# Mutating a nanobody against an Aequorivita DUF3368 protein

The target, a DUF3368 domain-containing protein from Aequorivita: MDNTIISDTSCLISLDKLGMLHLLKEFYKEITITPEVSLEWGKSVPNWIVETKAQNTKLQSKLESKLGKGEASSIVLALELQPSIVIIDEAKGRKIAKTYNLEIIGTLGILILAFKNGYLDDLENTLLQLKSNGFRVSDILLQKVIDSSKPK

The starting nanobody, numbered sequentially along its chain: QVQLVESGGGSVQAGGSLRLSCAASGNTSSIYAMGWFRQAPGKEREGVAALLTAIGDTYYADSVKGRFTVSLDNAKNTVYLQMNSLKPEDTALYYCAAAKGVDLRRLFSPSGYDYWGQGTQVTVSA

The predicted pose of the binder on its target:
Amino acid sequence: MDNTIISDTSCLISLDKLGMLHLLKEFYKEITITPEVSLEWGKSVPNWIVETKAQNTKLQSKLESKLGKGEASSIVLALELQPSIVIIDEAKGRKIAKTYNLEIIGTLGILILAFKNGYLDDLENTLLQLKSNGFRVSDILLQKVIDSSKPK
Amino acid sequence: QVQLVESGGGSVQAGGSLRLSCAASGNTSSIYAMGWFRQAPGKEREGVAALLTAIGDTYYADSVKGRFTVSLDNAKNTVYLQMNSLKPEDTALYYCAAAKGVDLRRLFSPSGYDYWGQGTQVTVSA
Repeated sequence: MDNTIISDTSCLISLDKLGMLHLLKEFYKEITITPEVSLEWGKSVPNWIVETKAQNTKLQSKLESKLGKGEASSIVLALELQPSIVIIDEAKGRKIAKTYNLEIIGTLGILILAFKNGYLDDLENTLLQLKSNGFRVSDILLQKVIDSSKPK
Repeated sequence: QVQLVESGGGSVQAGGSLRLSCAASGNTSSIYAMGWFRQAPGKEREGVAALLTAIGDTYYADSVKGRFTVSLDNAKNTVYLQMNSLKPEDTALYYCAAAKGVDLRRLFSPSGYDYWGQGTQVTVSA
């Protein structure tokens, strides 16, 4: 049984700024976003990204008291479309997704997987560029990931 | 050319615990996901838990969330499945599997995995 892959806005923006949005197509063939994520992203949605509206508006409104609309709608949609994995980066959103027992992955994880599978040549430069584009990650974590990617 | 050897299966009463092990050998540097599957008599093989070796993230089927934990010991190239609060419906032949390619859509699909162990029996009595 295949997972539905649902993306929050931050991953779309981050990969687009890197010129690497195609990685999501390569790994998943198709991903799903909510109308709220589409609006926040503000770009034409490629044909391999499916837009689907979450139906549980009460839960979505509740979550919007703590989260942005993109994050709240993505969490609710993931609950409706299980089995699913949510691509989500912001710490509060990740914590709330885990309290609902959702499976998650972040943009950093996607880039590491791309490197390990040969879709990305220079992980260190890519991660430095990601950070310079405004992605929040600690220097300690970034260096750990870079060091773990080097030949032994 | 990865070899997977499971161990730790057995019989236990409902509510009990078991820990399965899967030792990996061969060209393990090419493996980016390890998974546990199970097959009960007359049923299809189903995904139970998965771990991404590069980033350590873990994923679980709904039927086992909160009861099962998958982990990796890199020094031993061994993946574990800790099974707590076991139920009779957990009775199955449990398989370890490993994947070379990245496909998060198929983490719980047998078609997403390239190498398989022989399986270890878990029996949970009422």

All structures were computed, and every gain, loss or tie in binding was a prediction rather than a measurement.

Trial 1. If tested, T58F should come out level with the starting design, which remained the reference. The binder's Thr58, in CDR2, only grazed target Glu103, and the larger phenylalanine did no more. Elsewhere, binder Tyr32 gained a hydrogen bond to the backbone of target Lys116, to no evident benefit.

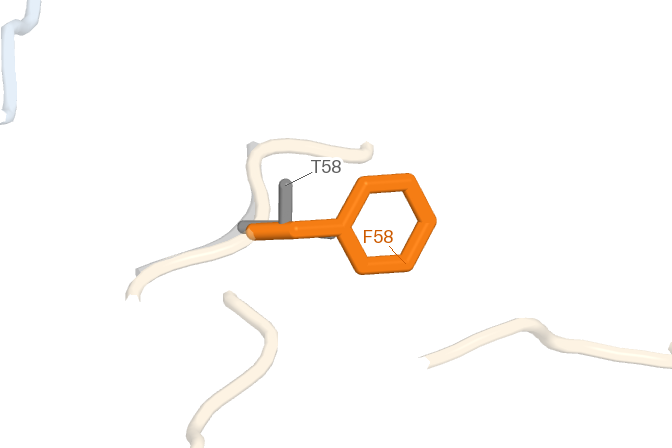
Close-up of T58F, with the old side chain gray and the new one orange; target residues are blue in these views, though none is near enough to appear here. Dashes in these pictures mark polar contacts in a single prediction; the text counts only contacts that most of the models share.

Trial 2. After L107S, the predicted affinity was far lower, and the mutation was dropped. The binder's Leu107, in CDR3, had lain at the fringe of target Asn3 and Ile85, while the serine variant could not be placed reliably. Such light contact hardly explained the loss; the leucine may have helped to shape its own loop.

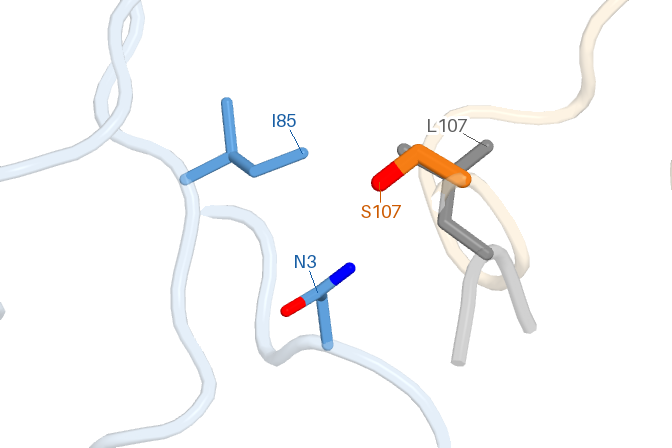
L107S beside target Asn3 and Ile85.

Trial 3. L107Y left the nanobody a weaker binder in the model and was set aside. The penalty was smaller than with serine, although the binding position was again uncertain. Tyrosine may have replaced some of the hydrophobic bulk of binder Leu107 without matching its shape.

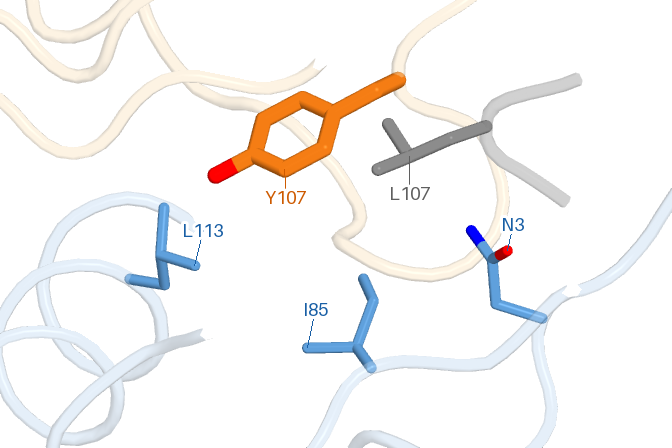
L107Y with target Asn3, Ile85 and Leu113.

Trial 4. K100Q/L104W would be expected to finish far behind the reference, and neither mutation was kept. In the binder's CDR3, Lys100 had no lasting target contact, whereas Leu104 nestled against target Tyr28, Ile85 and Ile105 and hydrogen-bonded through its backbone to Asn3. The variant gave no dependable complex. Crowding by tryptophan was a plausible cause, though the pair was not separated.

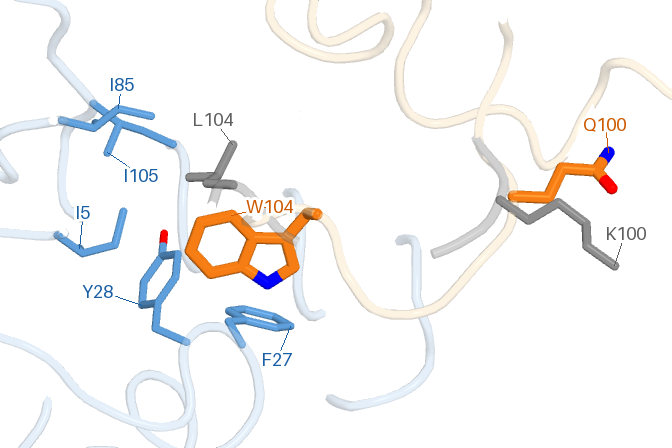
K100Q/L104W laid onto the earlier design's pose, with target Tyr28, Ile85 and Ile105.

Trial 5. With D57V/Y59Q/D103E, the computed affinity fell sharply, so the reference stood. The binder's Asp57 (CDR2) had only skimmed target Ile104 and Ile105, and its Asp103 (CDR3) had skimmed Phe27. Binder Tyr59 (CDR2) did more, resting on target Glu103 and hydrogen-bonding to the backbone of Ile104. Losing that ring was the most obvious suspect, but three simultaneous mutations and an unreliable model left the cause open.

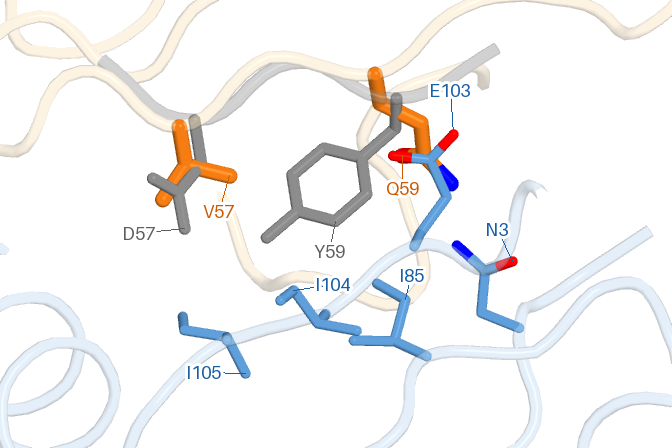
Y59Q and D57V near target Ile85, Glu103 and Ile104.

Trial 6. L104Y made for a much weaker predicted binder and was discarded. This time the CDR3 leucine was changed alone, and the nanobody again lacked a well-defined position. Together with the tryptophan variant, this suggested that the patch formed by target Tyr28, Ile85 and Ile105 suited a compact aliphatic side chain better than a large ring.

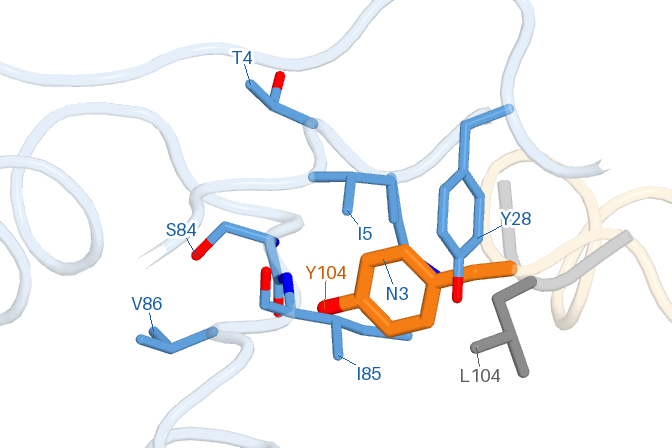
L104Y overlaid on the earlier design's pose, among target Asn3, Tyr28 and Ile85.

Trial 7. In a test, Y32F/R105I should fall far short of the reference, and it was not pursued. The binder's Tyr32, in CDR1, had no steady partner. Its CDR3 Arg105 lay along target Ile5 and Tyr28, hydrogen-bonded to the Tyr28 backbone and paired main chain to main chain with Asn3. The variant's placement was doubtful. Isoleucine lacks arginine's reach and polar tip, which may have mattered, but its effect was not isolated.

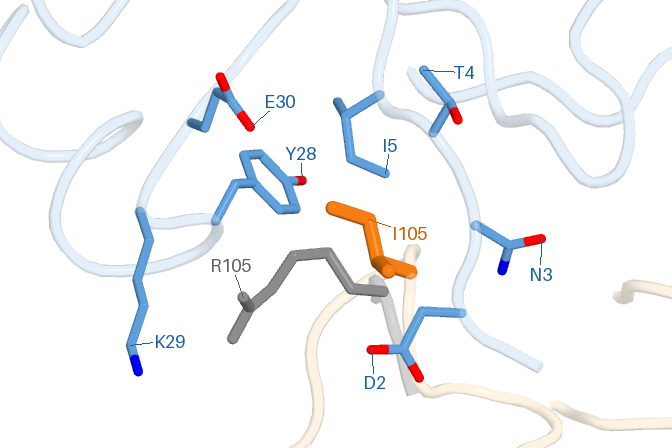
R105I superimposed on the earlier design's pose, with target Asn3, Ile5 and Tyr28.

Trial 8. After Y32N/S109K, the predicted affinity was far higher, and this design became the reference. The binder's Asn32 settled against target Lys116, where tyrosine had made no lasting contact. In CDR3, Ser109 had merely brushed target Met1 and Asp2, but Lys109 reached Asp2 and formed a salt bridge. A smaller CDR1 residue and a positive charge facing the acidic N-terminus could each have helped.

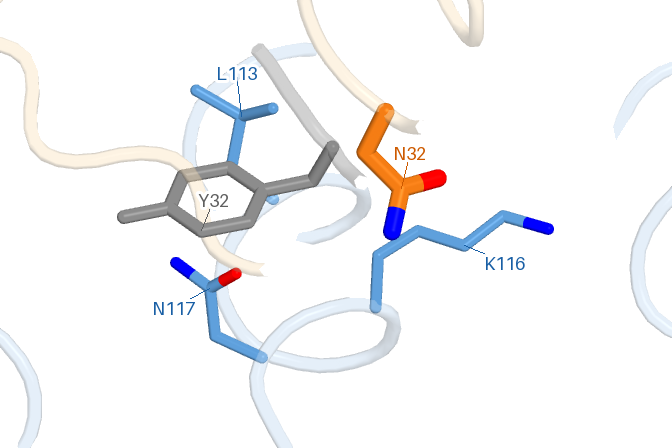
Y32N beside target Leu113, Lys116 and Asn117.

Trial 9. N32S/L52F/R105V left the nanobody a far weaker binder by prediction and was rejected. The binder's Ser32 still met target Lys116. In CDR2, Phe52 kept leucine's contact with target Leu113 and added Ile105, but nearby binder Ile55 lost touch with target Ile105 and Gly109. Binder Val105 retained arginine's packing and its backbone pairing with target Asn3, yet lost the hydrogen bond to the Tyr28 backbone. Either that loss or crowding in CDR2 could have been responsible.

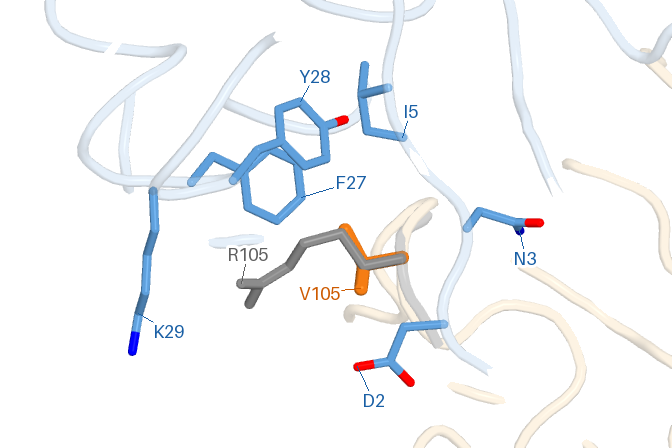
R105V with target Asp2, Asn3, Ile5 and Tyr28.

Trial 10. If measured, N32G/R105N should trail the reference by a wide margin, so it was abandoned. Glycine removed the binder side chain that had met target Lys116, and asparagine was probably too short to reproduce binder Arg105's contacts from target Asp2 to Tyr28. Without a trustworthy complex, neither explanation could be checked.

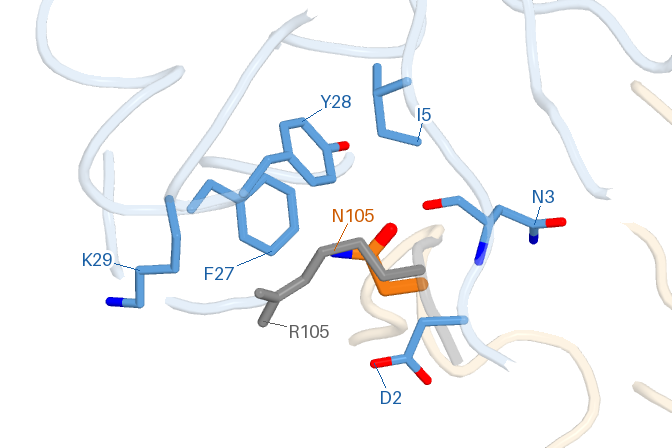
R105N near target Asp2, Asn3, Ile5 and Tyr28.

Trial 11. Following V102L/R105N/R106H, all in CDR3, the modelled affinity was much lower, and the reference was unchanged. The binder's Val102 had rested on target Leu113 with a backbone hydrogen bond to Asn117, and its Arg106 had formed a salt bridge with target Asp2. The variant found no convincing position. Histidine is mostly uncharged at neutral pH, so replacing both arginines likely weakened the attraction to Asp2, though the larger Leu102 could also have contributed.

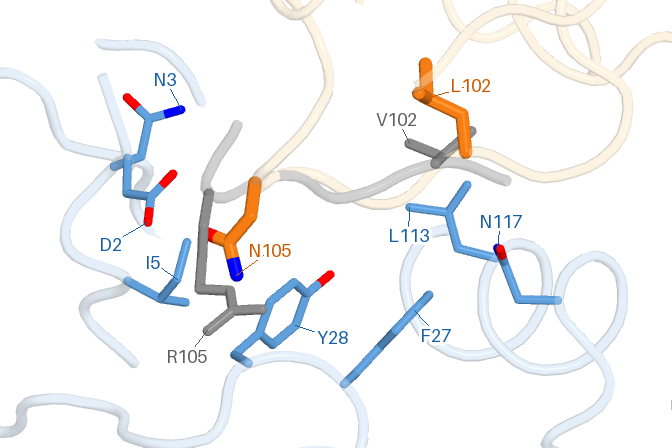
R105N and V102L with target Asp2, Tyr28, Leu113 and Asn117.

Trial 12. N32R/R106S yielded a far poorer predicted binder and was not carried forward. It put a long, positive binder side chain where Asn32 had met the likewise positive target Lys116, and removed the arginine that bridged to target Asp2. Both changes looked electrostatically unfavorable, but the modelled complex was too uncertain to confirm either.

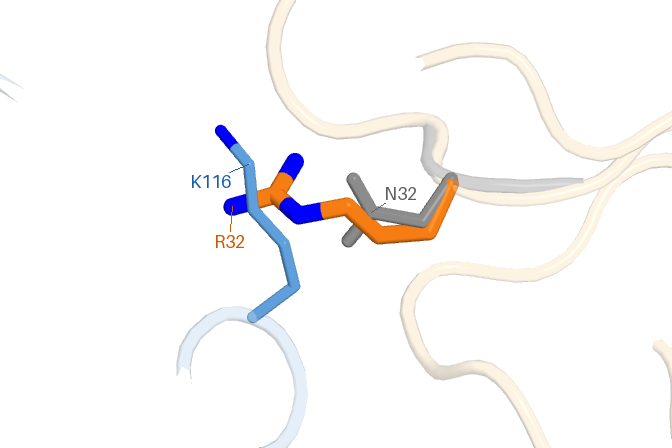
N32R laid onto the earlier design's pose, next to target Lys116.

Trial 13. If tested, D57E should come out ahead of the reference, which it replaced. The binder's Asp57 had grazed target Ile104 and Ile105, while the longer glutamate just reached Arg94. Contact with target Leu113 also passed from binder Leu52 to Ile55. Bringing the acid toward an arginine may have helped, but no salt bridge appeared, and the contacts explained the gain only weakly.

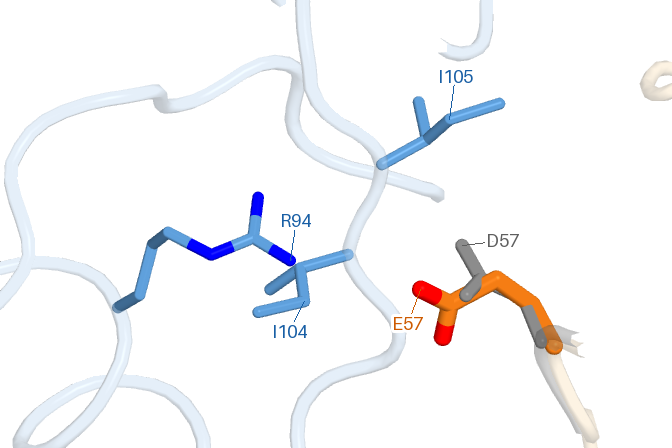
D57E with target Arg94, Ile104 and Ile105.

Trial 14. After N32V/I55L/D103N, the predicted affinity was higher, and all three mutations entered the reference. The binder's Val32 stayed against target Lys116. At CDR2 position 55, isoleucine had touched target Ile105, Gly109, Ile112 and Leu113, whereas leucine lay against helical Leu108 and Ile112. Binder Leu52 regained target Leu113 as Val102 let go of it, and binder Ala54 met Ile112. Binder Asp103 had lacked a steady partner, but Asn103 packed against target Phe27 and Tyr28 and hydrogen-bonded to the Phe27 backbone, plausibly because an amide can donate a hydrogen bond where a carboxylate cannot. Binder Arg105 also gained a bond to the backbone of target Glu30. No single mutation could be credited.

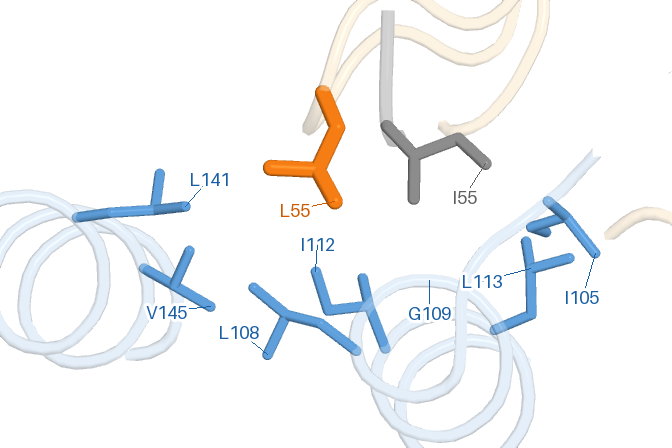
I55L among target Ile105, Leu108, Gly109, Ile112 and Leu113.

Trial 15. G101A left the nanobody an equally good binder in the prediction, so the reference kept its glycine. This CDR3 residue had only skirted target Asn117, and alanine made firmer contact. The added methyl group apparently fitted but contributed little against a polar side chain.

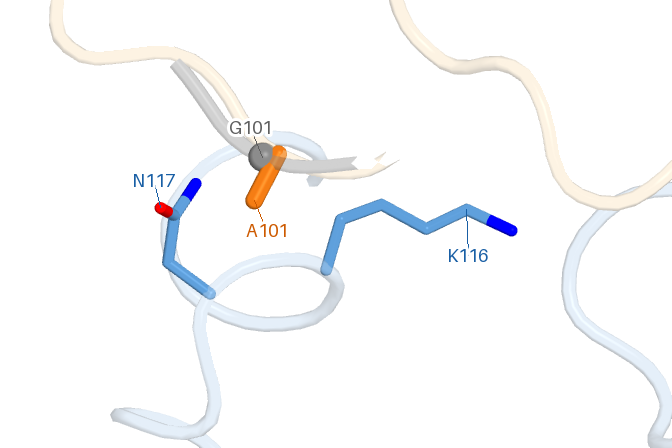
G101A beside target Lys116 and Asn117.

Trial 16. L52I/G101A would be expected to land far behind the reference and was dropped. The binder's Ala101 again met target Asn117, but Ile52 only brushed target Ile105 and Leu113, losing leucine's firm hold on the latter. Since G101A alone had been neutral, L52I was the likely cause, perhaps because isoleucine branches closer to the backbone. A new salt bridge from binder Glu57 to target Arg94, and packing of binder Tyr59 against target Ile104, did not compensate.

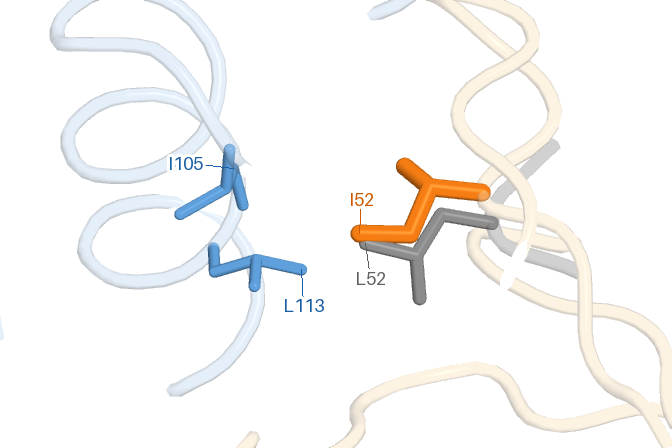
L52I with target Ile105 and Leu113.

Trial 17. With L52M/L107W, the computed affinity dropped steeply, and the reference was retained. The binder's Met52 extended beyond target Leu113 to Gly109 and Ile112, and binder Glu57 picked up target Ile105. Binder Trp107, like the leucine before it, hardly reached target Asn3. These contacts did not explain the loss. Earlier replacements of Leu107 had also fared badly, which cast suspicion on tryptophan without clearing methionine.

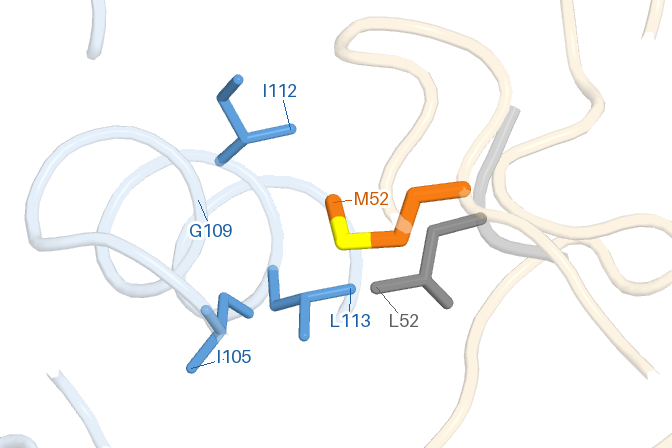
L52M among target Ile105, Gly109, Ile112 and Leu113.

The best design came from trial 14 and carried Y32V/I55L/D57E/D103N/S109K relative to the start. It was predicted to bind far better than the starting nanobody, with a confidently modelled interface.

Final sequence: QVQLVESGGGSVQAGGSLRLSCAASGNTSSIVAMGWFRQAPGKEREGVAALLTALGETYYADSVKGRFTVSLDNAKNTVYLQMNSLKPEDTALYYCAAAKGVNLRRLFKPSGYDYWGQGTQVTVSA

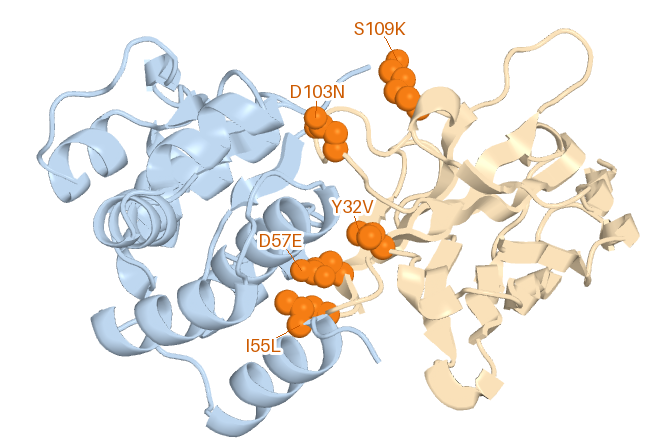
The final complex, with the target pale blue, the binder pale orange and the side chains that differ from the start as orange spheres.

The predictions favored a binder anchored by CDR3. They called for leucine at binder position 104, against target Tyr28, Ile85, Ile105 and Leu113, and arginine at 105, lying along target Ile5 and Tyr28 with hydrogen bonds to the target backbone. The best design also had a neutral amide at 103 beside target Phe27, and Arg106 bridging to target Asp2. Lys109 arrived with the largest predicted gain, although its own salt bridge was not among the final contacts.

Along the target helix from Leu108 to Asn117, the favored binder residues were aliphatic: Leu52, Ala54 and Leu55 in CDR2, and the compact Val32 against target Lys116. Binder Tyr59, Tyr60 and Lys65 held the target loop around Glu103, and glutamate was preferred to aspartate at binder position 57.

The predictions argued against large rings at binder position 104, isoleucine at 52, and replacing Leu107 despite its slight contact. Every variant lacking Arg105, Arg106 or Tyr59 also fared much worse, though always alongside other mutations. Added bulk at 58 or 101 brought no predicted benefit, and extra contacts alone were a poor guide to improvement.